Biochemist: How does a nanobody grip a surface where arginines and glutamates sit among hydrophobic side chains? Burying a charge is costly unless it finds a partner. Our target is an NAD(P)-dependent oxidoreductase from Thalassospira.

Target sequence: MRNKPVIGFIGLGLMGHGMAKNILEGGYELWVRGRSNRTPIEDLVSMGAKEAINPKQLAEVCDIIHICLSNAPQIEVIMRSQYGILAAAKPGLIVVDTSTSDPDMTKRLAAQLRAKGGHFVDAPMAGTPAKAEAGQLSTMLGCDRDVLPHIRPVIACWAETITRIGETGEGHKMKLLMNFINLSYADLFSEATSLGAKVGIAPEKLREVISSSHIGQQVL

Starting nanobody: QVQLVESGGGLVQAGGSLRLSCTASGYDFSLLPFAWYRQAPGKERELVAAIFYSGRSNYADSVKGRFTISRDNTKNTVSLQMDSLKPEDTAVYYCNAQLDLEETGEDLYFWGQGTQVTVSS

A model of the two together, with the target as the first chain:
Amino acid sequence: MRNKPVIGFIGLGLMGHGMAKNILEGGYELWVRGRSNRTPIEDLVSMGAKEAINPKQLAEVCDIIHICLSNAPQIEVIMRSQYGILAAAKPGLIVVDTSTSDPDMTKRLAAQLRAKGGHFVDAPMAGTPAKAEAGQLSTMLGCDRDVLPHIRPVIACWAETITRIGETGEGHKMKLLMNFINLSYADLFSEATSLGAKVGIAPEKLREVISSSHIGQQVL
Amino acid sequence: QVQLVESGGGLVQAGGSLRLSCTASGYDFSLLPFAWYRQAPGKERELVAAIFYSGRSNYADSVKGRFTISRDNTKNTVSLQMDSLKPEDTAVYYCNAQLDLEETGEDLYFWGQGTQVTVSS
């Protein structure tokens, strides 16, 4: 019986390349599917990754497939097209969607994958491309409890903080809430800086006071 | 107009060899991947072998070590050398090229009309 799953990866952009590299360095057999930008694909192949011709081939050969794409329509195409993942999904296939996508789309795709005996996991992440290269991202998982032990070793290759939020879809919902909070802080701090300038307080002094006060931590 | 034209199919005894060829025209396929698929009666069309611009290839498990895919970008051709043929290899073989439709995230698949390969016992 195989101890390490075969891993697929779709989406080799600024974040995805580093994540895929860490999986490969973790000793997993890695299959990748790229698009027109060939540089990240050729880099991973030079390190021993294999390239799939379409997402259906990934589903045929892989046990766990990561998706790191920036928009919901592309994710739906990857999953539902004639040569998409669902066309060859088999019992036990796990799809890990690391994007920030529409929770309603996630629910529909999860149901379609479950009908084939597979499992859909939402795994939005936080961090920078440098953190992705270092294997130091954070991720918030929505998955079935019994799926977590199967994916945690692979996710630990690219993430240092792994938190299960709840069932499939709840990871994306938590990410949306965190994004809302972060944007609201940015707006609030920008407004405070502008008001400070009008009353003669330098932006540097305001930042000093905010930083030392732990104001964000107290509100939570 | 995009065309993919296969040749080289036929009847062969088990253990024999065939070489399929596919010529692409009507588009610049020099940087696009090519593949061979096959479809036996009552079965779904399945990937047999794929080849990328670089010459890198992969194969279905059922044909590894027996089939070799190759391409010649100067002639826009892709070939499939099939050795040690088995009756299970009997199928219509289709040449395929893929074009990345970046706007939609879809791939556009171009197909030939197919060539019959029959392997007798």

Structural biologist: Every structure and outcome here is computed, not measured. Numbering runs sequentially along each chain, without an antibody scheme. Each mutant is built on, and compared with, the best design so far, called the reference.

Biochemist: Tell me plainly whether F52W helps or harms binding.

Structural biologist: Neither, really, in the prediction. In CDR2, F52 rests against target E51 and I53. Tryptophan keeps both, reaches target A52 and hydrogen-bonds to E51. The larger ring seems tolerated without adding much, so the reference stays.

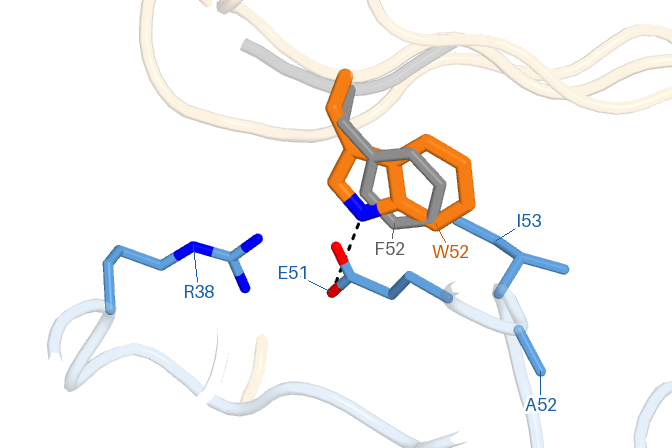
F52W, with the old side chain gray, the new one orange, and target R38, E51, A52 and I53 blue. Here and below, any dashes link polar atoms that lie close in one sampled model; the text goes by what most predictions agree on, which may be fewer bonds.

Biochemist: Briefly: R56L and binding?

Structural biologist: It is predicted to impair it. This CDR2 arginine forms salt bridges with target E42 and E51 and leans on V45. Leucine keeps only the valine contact, and binder D100 also stops packing against target R35. Losing the charge pairing is the likely cost.

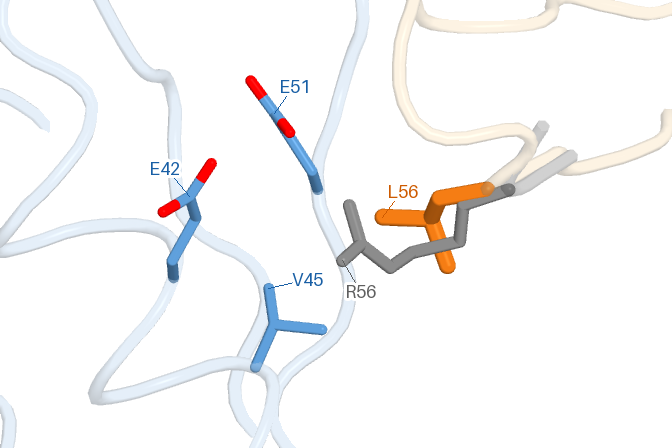
R56L beside target E42, V45 and E51.

Biochemist: Does F52L compromise binding relative to the reference?

Structural biologist: Yes, as modelled. Leucine still meets target E51 and I53, and binder Y53 gains contacts with target G34, R35 and S36. However, binder L47 loses target I53 and binder N58 loses target W31, which may outweigh those gains.

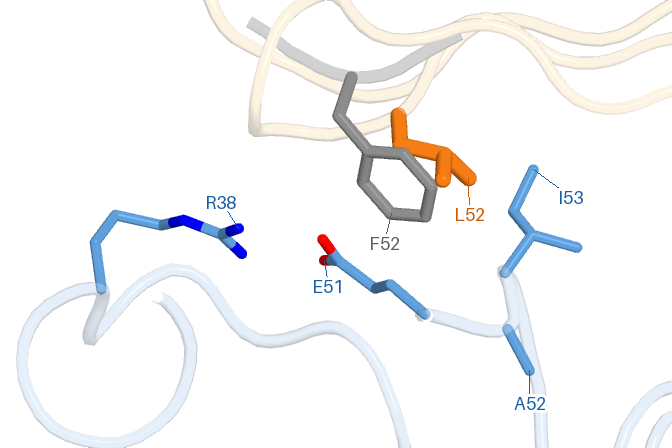
F52L with target R38, E51, A52 and I53.

Biochemist: Sort R56Y+G105D into one of three bins: stronger binder, weaker binder, or no change.

Structural biologist: Much weaker, by prediction. Tyrosine removes the charge that paired with target E42 and E51, while aspartate replaces a CDR3 glycine grazing target R35, Q74 and V77. The mutant cannot be placed reliably, and neither edit can be blamed alone.

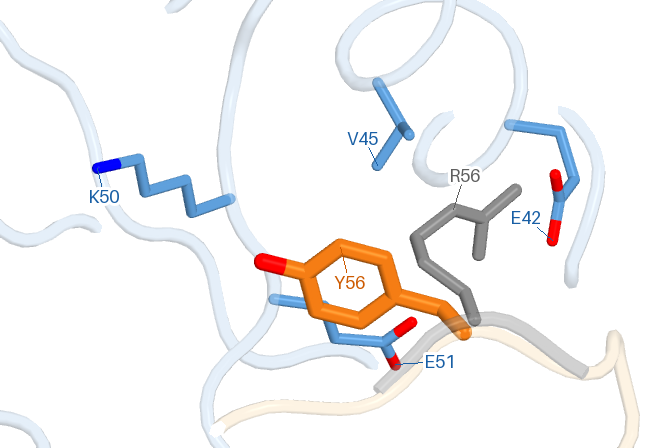
R56Y laid onto the reference's pose, with target E42, V45, K50 and E51.

Biochemist: Should F52R+D107E go into the affinity-maturation round?

Structural biologist: No; it is expected to undermine binding badly. Arginine brings charge to a position beside target I53, and glutamate lengthens the CDR3 acid bridging target R33 and R35. Either could disturb the fit, but there is no dependable binding geometry to inspect.

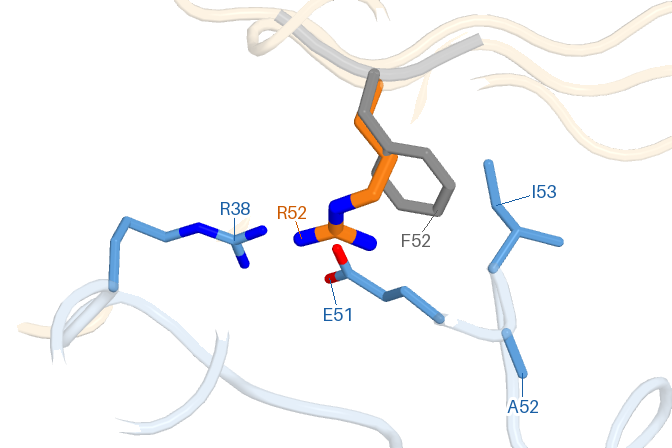
F52R overlaid on the reference's pose, with target R38, E51, A52 and I53.

Biochemist: What happens to binding when the nanobody carries G105W?

Structural biologist: Predicted binding improves, and this becomes the reference. Where glycine hardly reached the surface, tryptophan settles against target I10, G11, R35, L69, Q74 and I78, apparently filling a largely hydrophobic pocket. The backbones of binder L101 and E103 also gain hydrogen bonds to target R35 and Q74, respectively.

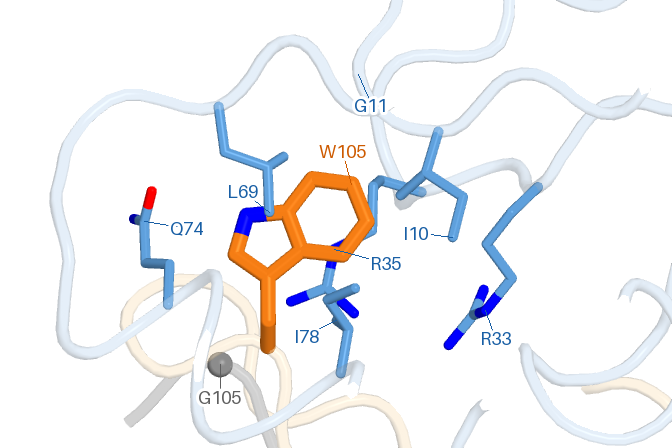
G105W among target I10, G11, R33, R35, L69, Q74 and I78.

Biochemist: Does F52S+Q98V help or harm?

Structural biologist: It helps in the prediction, so both edits carry forward. Serine only brushes target E51. Valine, in CDR3, stays against target I53 but gives up glutamine's hydrogen bond to that backbone. Binder Y53 now engages target R35 and S36, perhaps compensating for three further losses: binder R56's bridge to target E42, and hydrogen bonds from binder L101 and Y109 to target R35 and N54. Neither edit earns the credit alone.

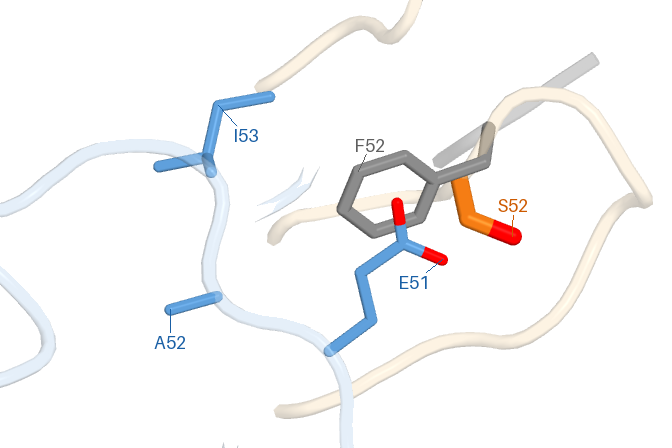
F52S near target E51, A52 and I53.

Biochemist: In brief, what does E102D do to binding?

Structural biologist: It sharply impairs modelled binding. The shorter CDR3 acid still hydrogen-bonds to target S36, but binder Y53 loses its hold on target R35 and S36. That loss may dominate, even though binder D100 and D107 gain salt bridges and L101 regains its backbone bond.

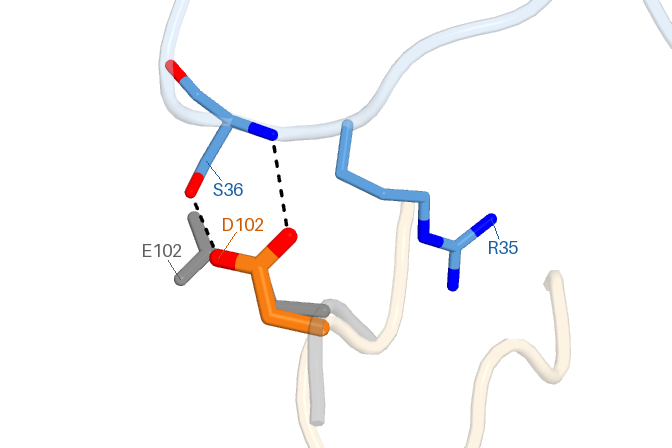
E102D with target R35 and S36.

Biochemist: Does Y109M compromise binding?

Structural biologist: Yes, severely, according to the prediction. This CDR3 tyrosine lies against target N54 and Y83. Flexible methionine may be a poor substitute for its flat ring and hydroxyl, though the mutant's placement is too uncertain to show why.

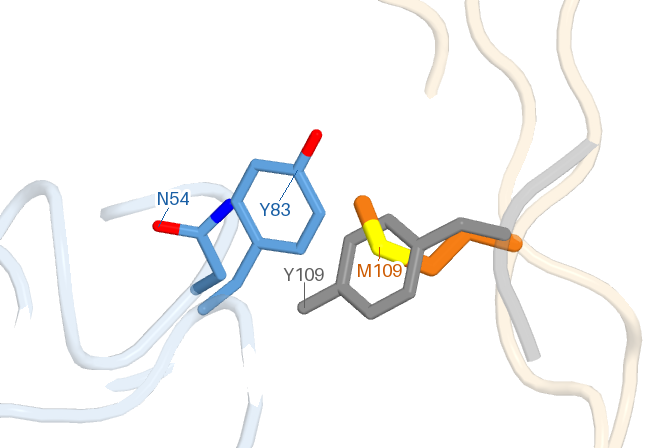
Y109M superimposed on the reference's pose, with target N54 and Y83.

Biochemist: Which bin for L101D: stronger, weaker or unchanged?

Structural biologist: Stronger, as computed, and it joins the reference. This CDR3 leucine had no consistent partner. With aspartate, the backbone hydrogen-bonds to target R35; binder D107 recovers its bridge to that arginine, while binder E102 loses its backbone bond to it. Similar gains accompanied E102D, so contacts alone don't explain this. Extra negative charge near the target's arginines may help.

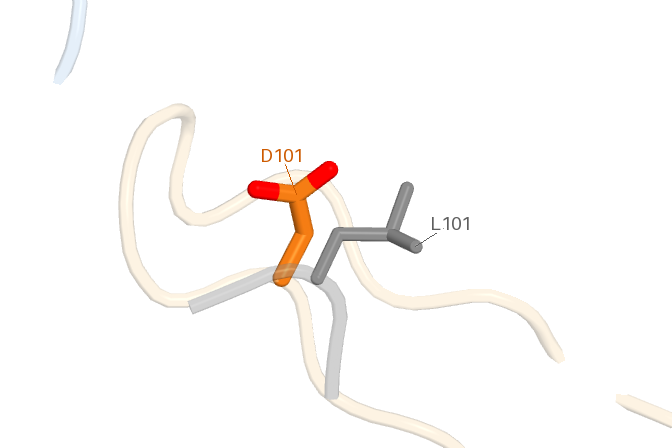
L101D, with no target residue close enough to draw.

Biochemist: Should we take D107Q+Y109F into affinity maturation?

Structural biologist: No; predicted binding falls steeply. Neutral glutamine forfeits the salt bridges to target R33 and R35, while phenylalanine keeps target Y83 but loses N54. Binder Y53 also releases target R35 and S36. A new bridge from binder D100 to target R33 apparently cannot compensate, and the two edits' effects are inseparable here.

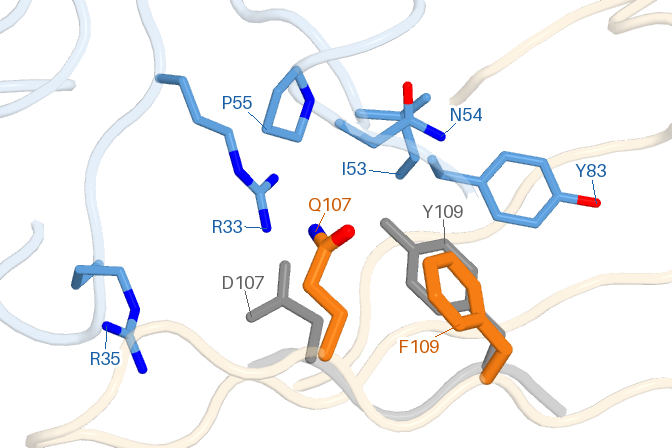
D107Q+Y109F with target R33, R35, I53, N54, P55 and Y83.

Biochemist: What becomes of binding with Y53T+D101H?

Structural biologist: It is expected to deteriorate greatly. In CDR2, Y53 covered target R35, S36 and R38 and bonded to the S36 backbone; threonine merely skims R38. Histidine loses position 101's negative charge and its bond to target R35, and binder D100 lets go of target S36. Both edits plausibly loosen the grip on this loop.

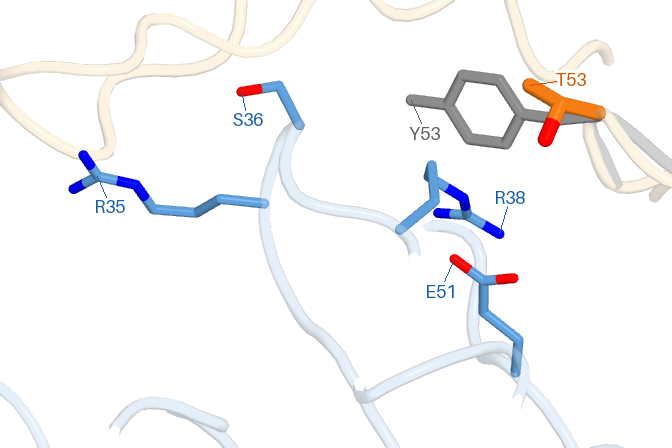
Y53T beside target R35, S36, R38 and E51.

Biochemist: Plainly, does S52G+Y109H help or harm?

Structural biologist: It harms predicted binding substantially. Glycine drops serine's faint contact with target E51 and may make CDR2 more flexible. Histidine retains target Y83 but loses N54, as phenylalanine did. That suggests a preference for tyrosine, although both replacements came with another edit.

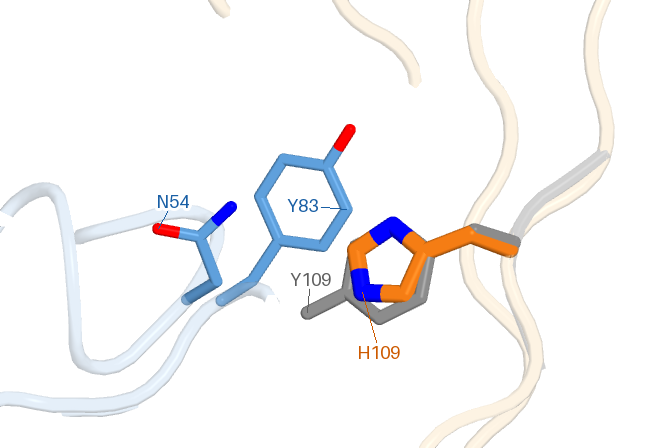
Y109H with target N54 and Y83.

Biochemist: Briefly: T104Y and binding?

Structural biologist: Impairs it, in the model. Either side chain at this CDR3 position only grazes target Q74 and V77, so the contacts don't explain the decline.

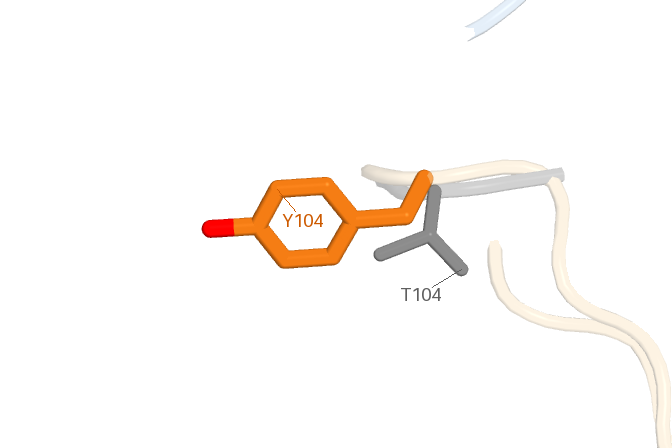
T104Y, with no target residue near enough to be shown.

Biochemist: Does Y53S+D101P compromise binding relative to the reference?

Structural biologist: Yes, the predicted loss is large. Serine removes the ring lying on target R35, S36 and R38, while proline removes a charge and constrains a backbone that bonded to R35. Either could matter, but no trustworthy arrangement of the complex emerges.

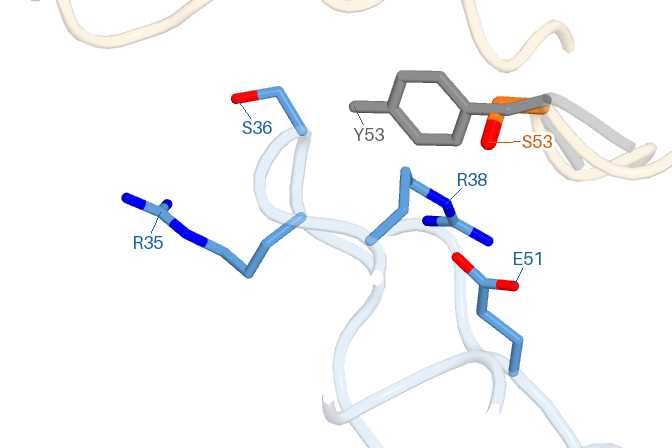
Y53S laid onto the reference's pose, with target R35, S36, R38 and E51.

Biochemist: Which design comes out best overall?

Structural biologist: F52S+Q98V+L101D+G105W, which has a confidently modelled interface and is predicted to bind far better than the start.

Final sequence: QVQLVESGGGLVQAGGSLRLSCTASGYDFSLLPFAWYRQAPGKERELVAAISYSGRSNYADSVKGRFTISRDNTKNTVSLQMDSLKPEDTAVYYCNAVLDDEETWEDLYFWGQGTQVTVSS

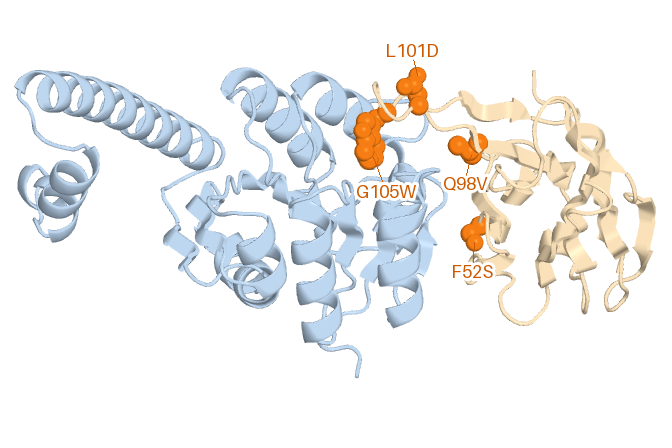
The final complex, with the target pale blue, the binder pale orange and side chains that differ from the start as orange spheres.

Biochemist: So what does this target want from a binder?

Structural biologist: The predictions favor tryptophan at binder position 105, against target I10, L69 and I78, and an acidic CDR3: D100 and D107 pairing with the target's arginines, aspartate at 101, and glutamate at 102. They favor tyrosine at 53, along target R35 to R38, and at 109, against target N54 and Y83. Small nonpolar binder residues P33, A50 and V98 surround target I53, while binder Y37 and N58 supply hydrogen bonds. Serine at 52 is supported only together with valine at 98.

They argue against shortening binder E102, methionine at 109, tyrosine at 104, and leucine at 52 or 56, although R56's salt bridges are absent from the final model. Shrinking binder Y53 or altering D107 also looks risky, but that evidence comes only from paired edits.